User: The target is a bacterial HIT domain-containing protein: MTFQLHPRLQQDCIVLGNLPLCQVLMIKEDIGPWLILVPRIADLKEIHHMTDEQQVQFIKESSAVAQLLEDNFTPDKINIGALGNLVPQLHIHHIARFTTDCAWPGPVWGNTNGVIREQSDLLYLIEKLREKLSTLLGFKQ
The starting antibody Fv is: VH: EVQLVESGGGLVKPGGSLKLSCAASGFKGRISSMSWVRQTPEKRLEWVAMIKDNGNEKYYPDSVKGRFTISRDNAKNTLYLQMSSLRSEDTAMYYCARLTLFQVLRYWGQGTLVTVSA VL: DIQMTQSPASQSASLGESVTITCLASQTVNKELAWYQQKPGKSPQLLIYAVKFLRDGVPSRFSGSGSGTKFSFKISSLQAEDFVSYYCQQYYSIPWTFGGGTKLEIK

Predicted complex (target, then binder):
């Protein structure tokens, strides 16, 4: 079985690159920096379906991405969650949250205004995040 | 359509005070940091003040520190600049600007003129 | 404070030519460097930020390059509307500072 990114994630996100286990995606919506980690394991739907070693590796990668968001954007909180009702492929959101963002204090799901970043802001953010991700062990574009 | 509209400029004597306002409209999404930038008669651009999105952090260059106070009312989408102890060198067009998350002055108002003369 | 030295202060050129404007920073500003255009009677308008990223709607004849302390802004194939003023700005450290400006005039 070959890992393939779900079509909905391909359509709605920009692929930044790969960590040793996870593919790193970026959401286009302009609410706060919003990254998604997708473990590159075929037919994976739930965290507890991974091996113990894979779960440990996932948490290391998740923590590194959360630290990257904290260091570069100084958010008030990081929200981490997996909501797979529409897209069952396991994907874990990592969202930099601000007390002034449009969804605060609620979750972002169903609570955004749908504003897409300007193309130049998307290109700049892609370059900036890839540059920072490249300092992480094993990251490849 | 996004807009920033400044008001409150005018003629004032040295040592006087003025309060500038900037009304923001048409912006969607998160509340952003905002700034005042002035342009002198010699056409030099000078940053004057910046206030963070929640209003808790304010920054000034030495040239205006202690004389100018930036503030904001997020419920009214309005930015203010309280100017006191005005000097002739404060004569300028004062622009309101809105920053991106990347701290870039993306949106500018049309300006309000402040003239300080005897 | 970081001083921004912009040159030239004025430049004459003909339609279709290319021009380059330079900004020198007294200390590194890394990549936090923006370029603004100002038409007569109007406020400055952002063209380029982070050295090279064109704001949406800015024509591709505009470009920026550089890093650290030396930055260039280029307009290729000048159009009539390009003969206005341009400013660089560092936003790396407080106080934020602008170059002295360049007025571009048609020959």
Where do they meet?

Model: The light chain (LC) and the third loop of the heavy chain (HC) gather around a target helix bearing Ser120, Asp121 and Tyr124. The other HC loops reach a target loop around Thr100. Numbering is sequential along each chain, and residues without HC or LC are the target's. Every structure and binding effect here is a computational prediction, not a measurement.

User: Framework residue LC Tyr49 hydrogen-bonds to Ser120 and Asp121 and rests against Tyr124. Does LC Y49K reduce affinity?

Model: Yes, predicted affinity falls sharply, and no reliable pose emerges. A flexible, charged lysine probably cannot replace a ring against this helix.

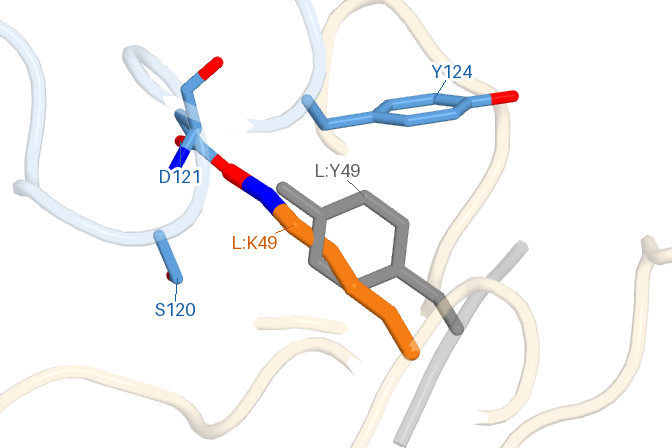
LC Y49K, with the old side chain gray, the new one orange, and target Ser120, Asp121 and Tyr124 blue. Dashes in these pictures mark polar contacts in a single prediction; the description keeps to bonds found in a majority of the models.

User: HC Phe102 lies against Asp121, Tyr124 and Leu125. Does HC F102V with LC Y49S disrupt association?

Model: Yes, modelled association is badly disrupted, leaving the pose uncertain. Tyr124 loses two aromatic neighbours, and either loss could be responsible.

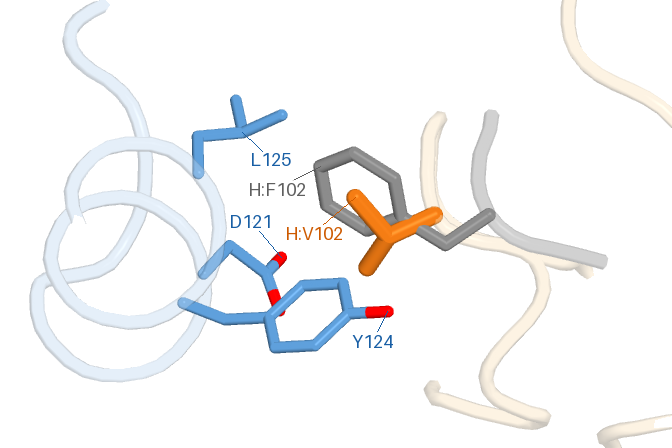
HC F102V beside target Asp121, Tyr124 and Leu125.

User: LC Asp56 hydrogen-bonds to the backbone of Gln119 and Ser120, close to the like-charged Glu118. What is expected of HC F102V with LC D56L?

Model: Decline, and a steep one. No dependable complex is predicted. Leucine removes a possible repulsion but cannot make side-chain hydrogen bonds, while valine probably covers less of the helix.

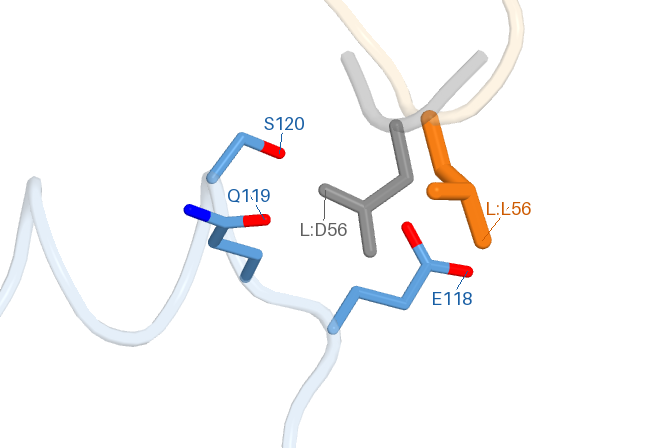
LC D56L beside target Glu118, Gln119 and Ser120.

User: HC Gly29 only grazes Cys102 and Asn113. Predict the consequence for engagement of HC G29P with LC Y49F, which removes the hydrogen-bonding hydroxyl.

Model: Probably stronger engagement, and this variant becomes the parent, the base for further mutations. HC Pro29 contacts Asp30 and Ile31 and forms a backbone hydrogen bond with Cys102. LC Phe49 still rests on Ser120 and Tyr124. Proline may stiffen its loop in a useful shape, though neither mutation can be credited alone.

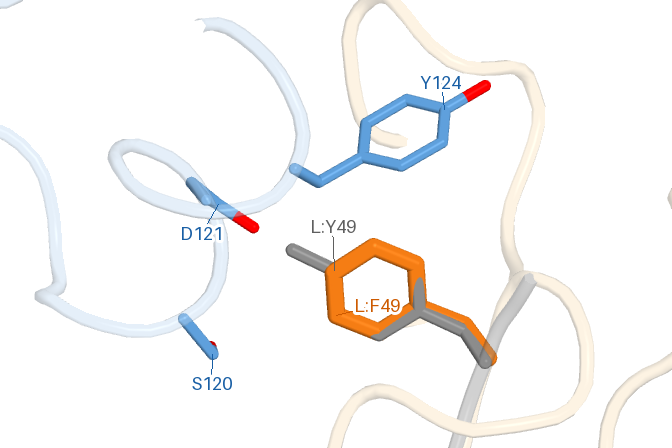
LC Y49F beside target Ser120, Asp121 and Tyr124.

User: LC Arg55 lightly brushes Glu118 and Ser120. Does LC R55F reduce affinity?

Model: Yes, it reduces predicted affinity. Phenylalanine makes the same marginal contacts, so these explain little, but a positive charge may be useful near Glu118.

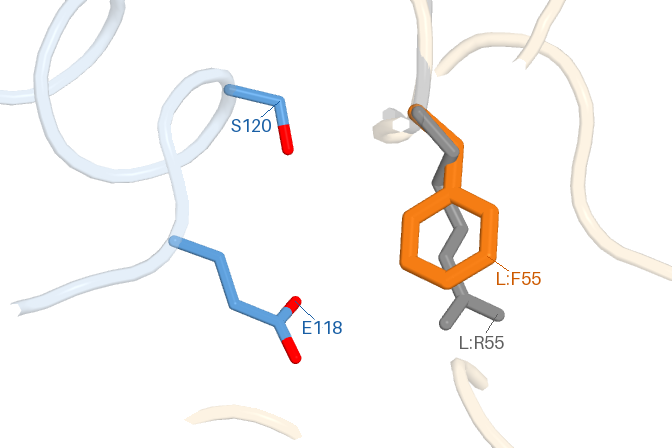
LC R55F beside target Glu118 and Ser120.

User: In this parent, HC Leu101 hardly reaches Pro33. Does HC L101D disrupt association?

Model: No, association is predicted to improve, and the mutation is kept. The aspartate forms a salt bridge with Arg117, which apparently outweighs its proximity to Asp30. HC Arg30 leaves both of those residues, and HC Phe27 settles against Cys102, Asn113 and Val115.

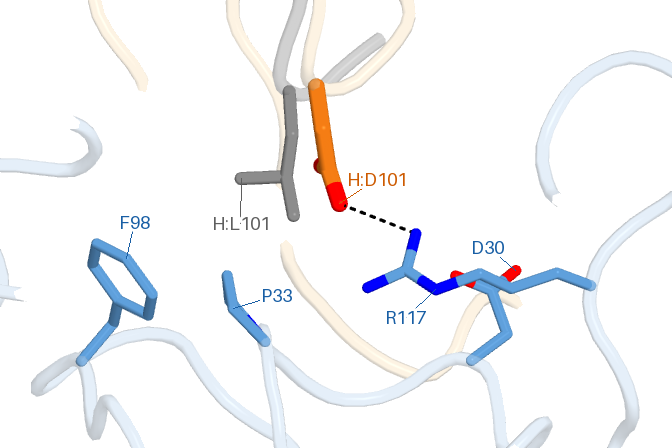
HC L101D among target Asp30, Pro33, Phe98 and Arg117.

User: HC Arg30 lies against target Phe98 and Asp101, while LC Arg55 skims Glu118 and Ser120. What is the effect of HC R30K with LC R55E?

Model: None, to judge by the prediction, so the parent stays. HC Lys30 pairs with Asp30 but approaches Arg117, LC Glu55 only brushes Ser120, and HC Phe27 loses its packing. Gains and losses may cancel.

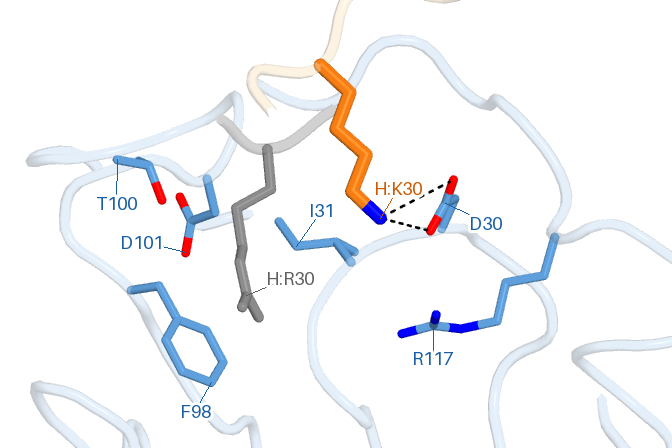
HC R30K among target Asp30, Phe98, Asp101 and Arg117.

User: HC Asp53 touches and hydrogen-bonds to Thr100. What does HC D53H do to engagement?

Model: It probably weakens it greatly. Histidine keeps a hydrogen bond to Thr100 and adds contact with Phe98, but HC Phe27 comes away from the target. The bulkier ring may displace the neighbouring loop.

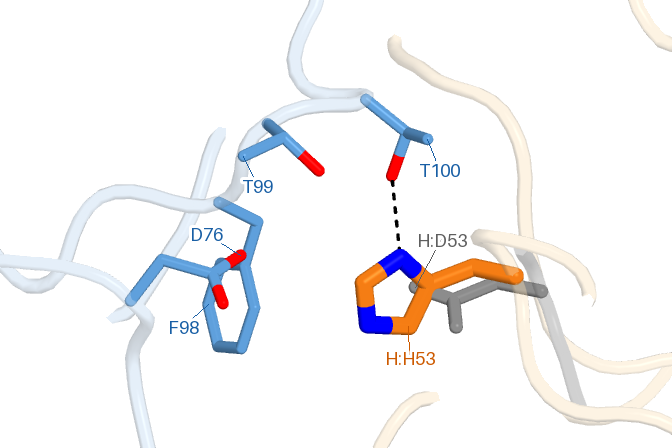
HC D53H near target Asp76, Phe98, Thr99 and Thr100.

User: LC Asn30 has no stable target contact. Does LC N30D reduce affinity?

Model: No, predicted affinity stays about level, and the parent is retained. Aspartate finds no partner either, which likely explains the tolerance.

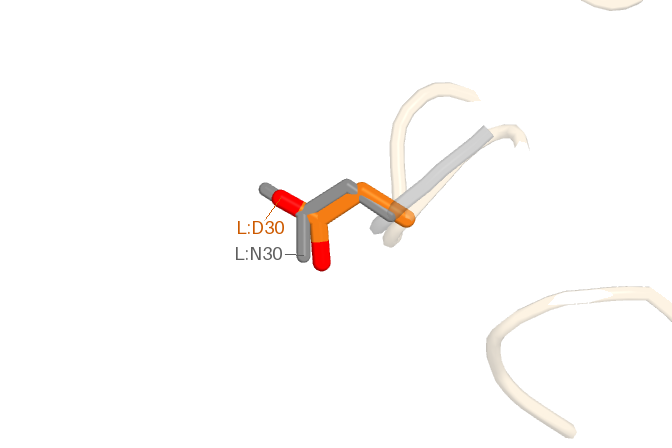
LC N30D, with no target residue near enough to draw.

User: LC Phe53 sits against Leu123, Tyr124 and Glu127. Does LC F53W disrupt association?

Model: Yes, computed association suffers severely. Tryptophan touches the same residues, but the salt bridges from LC Lys52 to Glu127 and HC Lys28 to Asp30 disappear. Fitting the larger ring may shift the whole Fv.

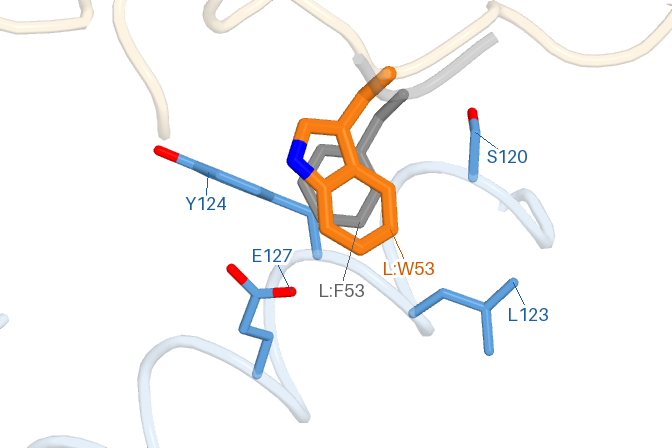
LC F53W beside target Leu123, Tyr124 and Glu127.

User: HC Pro29 contacts Asp30, Ile31, Cys102 and Val115, and LC Phe49 contacts Ser120 and Tyr124. Give a verdict on reverting both, with HC P29G and LC F49Y.

Model: Decline, predicted to be large. The tyrosine regains hydrogen bonds to Ser120 and Asp121, but glycine loses the backbone bond to Cys102, and HC Phe27 loses its packing. The restored bonds seem unable to compensate for a looser loop.

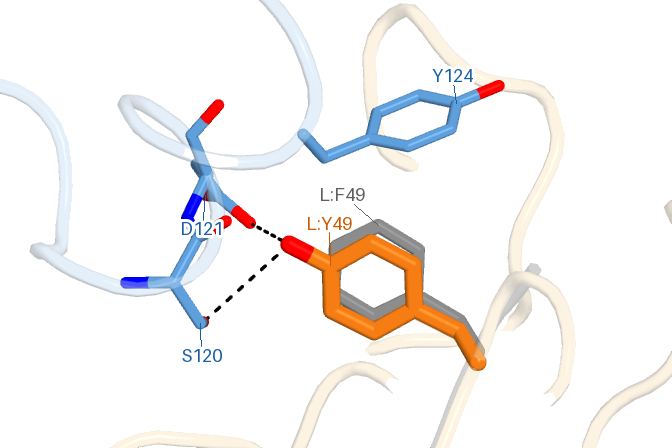
LC F49Y beside target Ser120, Asp121 and Tyr124.

User: HC Phe27 rests on Cys102, Asn113 and Val115, while LC Leu54 just reaches Ser120. Predict engagement for HC F27Y with LC L54V.

Model: Probably stronger, and this becomes the parent. HC Tyr27 keeps Asn113 and Val115, LC Val54 stays peripheral, and LC Asp56 gains a hydrogen bond from its backbone to Glu118. That bond may help, but the HC Lys28 salt bridge and some HC Pro29 packing are lost, so the contacts give no clear explanation.

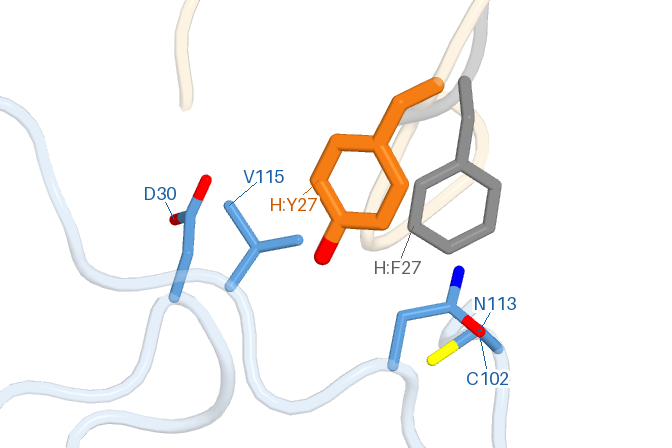
HC F27Y near target Asp30, Cys102, Asn113 and Val115.

User: HC Tyr27 touches Asn113 and Val115, and HC Ile31 holds Thr100 through packing and a backbone hydrogen bond. Does HC Y27F/I31L reduce affinity?

Model: No, expected affinity is about the same, and the parent stands. HC Phe27 regains Cys102, HC Lys28 pairs with Asp30 again, and HC Leu31 preserves both Thr100 contacts. A backbone bond can plausibly survive such a conservative swap.

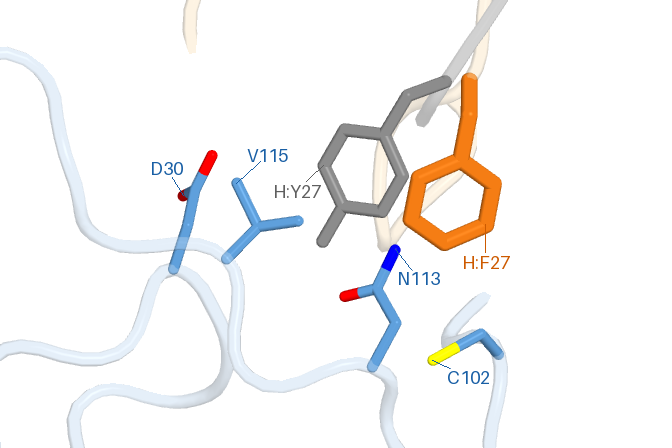
HC Y27F near target Asp30, Cys102, Asn113 and Val115.

User: HC Arg106 forms salt bridges with Glu118 and Asp121, and LC Phe53 covers Leu123, Tyr124 and Glu127. Does HC R106T with LC F53L disrupt association?

Model: Yes, the predicted disruption is large. Threonine makes no lasting contact, leucine reaches only Tyr124, and LC Lys52 loses Glu127. Lost charge pairing and thinner packing may both contribute.

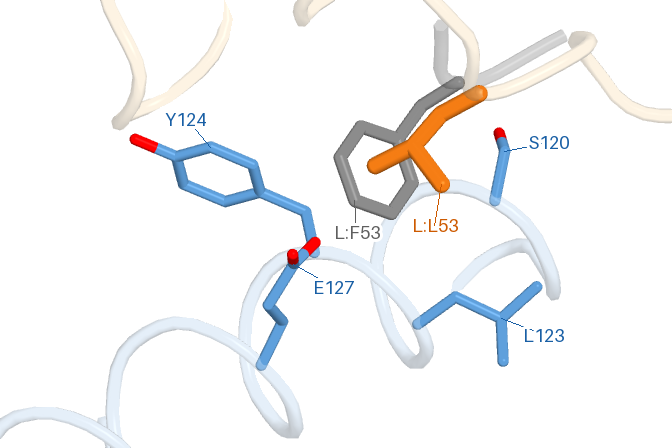
LC F53L beside target Leu123, Tyr124 and Glu127.

User: HC Asp101 pairs with Arg117, and LC Phe49 lies on Ser120 and Tyr124. A verdict on HC D101N with LC F49Y?

Model: Decline, in predicted binding. The tyrosine hydrogen-bonds to the helix again, but asparagine has no consistent partner. Losing the salt bridge is a likely cause, consistent with the HC L101D result, though the tyrosine may share the blame.

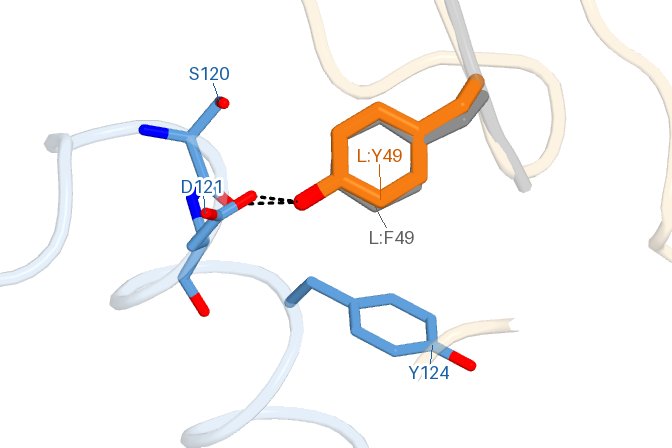
LC F49Y with target Ser120, Asp121 and Tyr124.

User: HC R106L with LC F49G replaces the arginine bridging Glu118 and Asp121 and the ring on Ser120 and Tyr124. What happens to engagement?

Model: It is probably much weaker. Leucine touches Glu118 without pairing its charge, and glycine scarcely meets Ser120. New packing elsewhere, including HC Phe102 on Lys128, apparently cannot make up the difference.

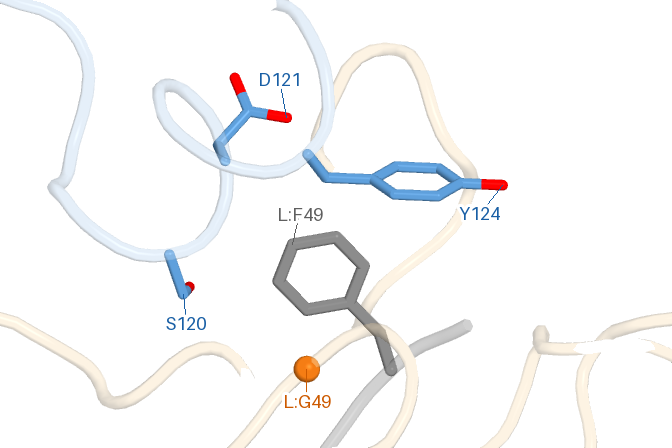
LC F49G beside target Ser120, Asp121 and Tyr124.

User: HC Pro29 now touches Asp30 and bonds to the Cys102 backbone, with LC Phe49 still on Ser120 and Tyr124. Does HC P29K with LC F49Y reduce affinity?

Model: Yes, computed affinity drops steeply. Lysine gains a salt bridge to Asp30 and tyrosine restores its hydrogen bonds, but the Cys102 bond goes, as does HC Arg30 packing on Thr100. Loop shape may matter more than an added charge pair, although the proline's effect is not isolated.

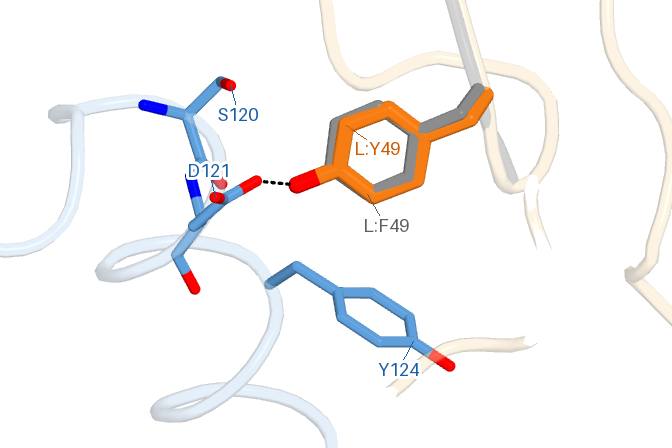
LC F49Y near target Ser120, Asp121 and Tyr124.

User: Which design comes out best overall?

Model: The one carrying HC F27Y/G29P/L101D and LC Y49F/L54V, which has a confidently modelled interface and is predicted to bind far better than the start.
Its sequence is: VH: EVQLVESGGGLVKPGGSLKLSCAASGYKPRISSMSWVRQTPEKRLEWVAMIKDNGNEKYYPDSVKGRFTISRDNAKNTLYLQMSSLRSEDTAMYYCARLTDFQVLRYWGQGTLVTVSA VL: DIQMTQSPASQSASLGESVTITCLASQTVNKELAWYQQKPGKSPQLLIFAVKFVRDGVPSRFSGSGSGTKFSFKISSLQAEDFVSYYCQQYYSIPWTFGGGTKLEIK

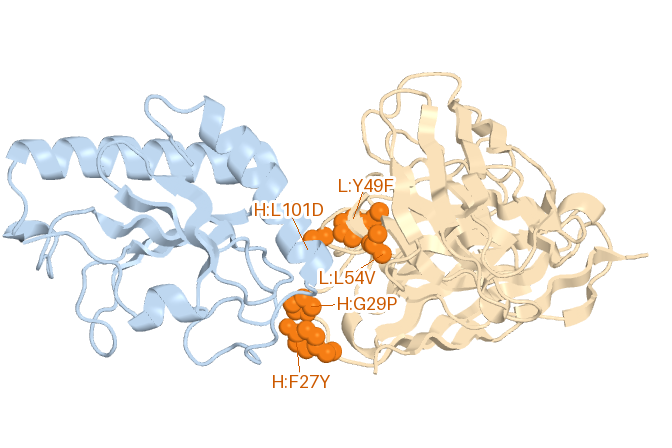
The final complex, with the target pale blue, the binder pale orange and the mutated side chains as orange spheres.

User: What does this target want from a binder?

Model: At the helix, the predictions favor aromatic rings around Tyr124, supplied by HC Phe102, LC Phe49 and LC Phe53. They also favor complementary charges nearby: HC Arg106 for Glu118 and Asp121, LC Lys52 for Glu127, LC Arg55 for Glu118 and, most directly supported, HC Asp101 for Arg117.

At the target's loops, they favor backbone hydrogen bonds from HC Pro29 to Cys102 and HC Ile31 to Thr100, a small polar HC Asp53 beside Thr100, and an aromatic HC residue 27 on Asn113 and Val115. The gain from HC Pro29 and LC Phe49 is established only for the pair.

They argue against lysine at LC 49, histidine at HC 53, tryptophan at LC 53 and phenylalanine at LC 55, and against variants that strip rings or salt bridges from the helix. A new local contact seldom seems worth unseating those around it.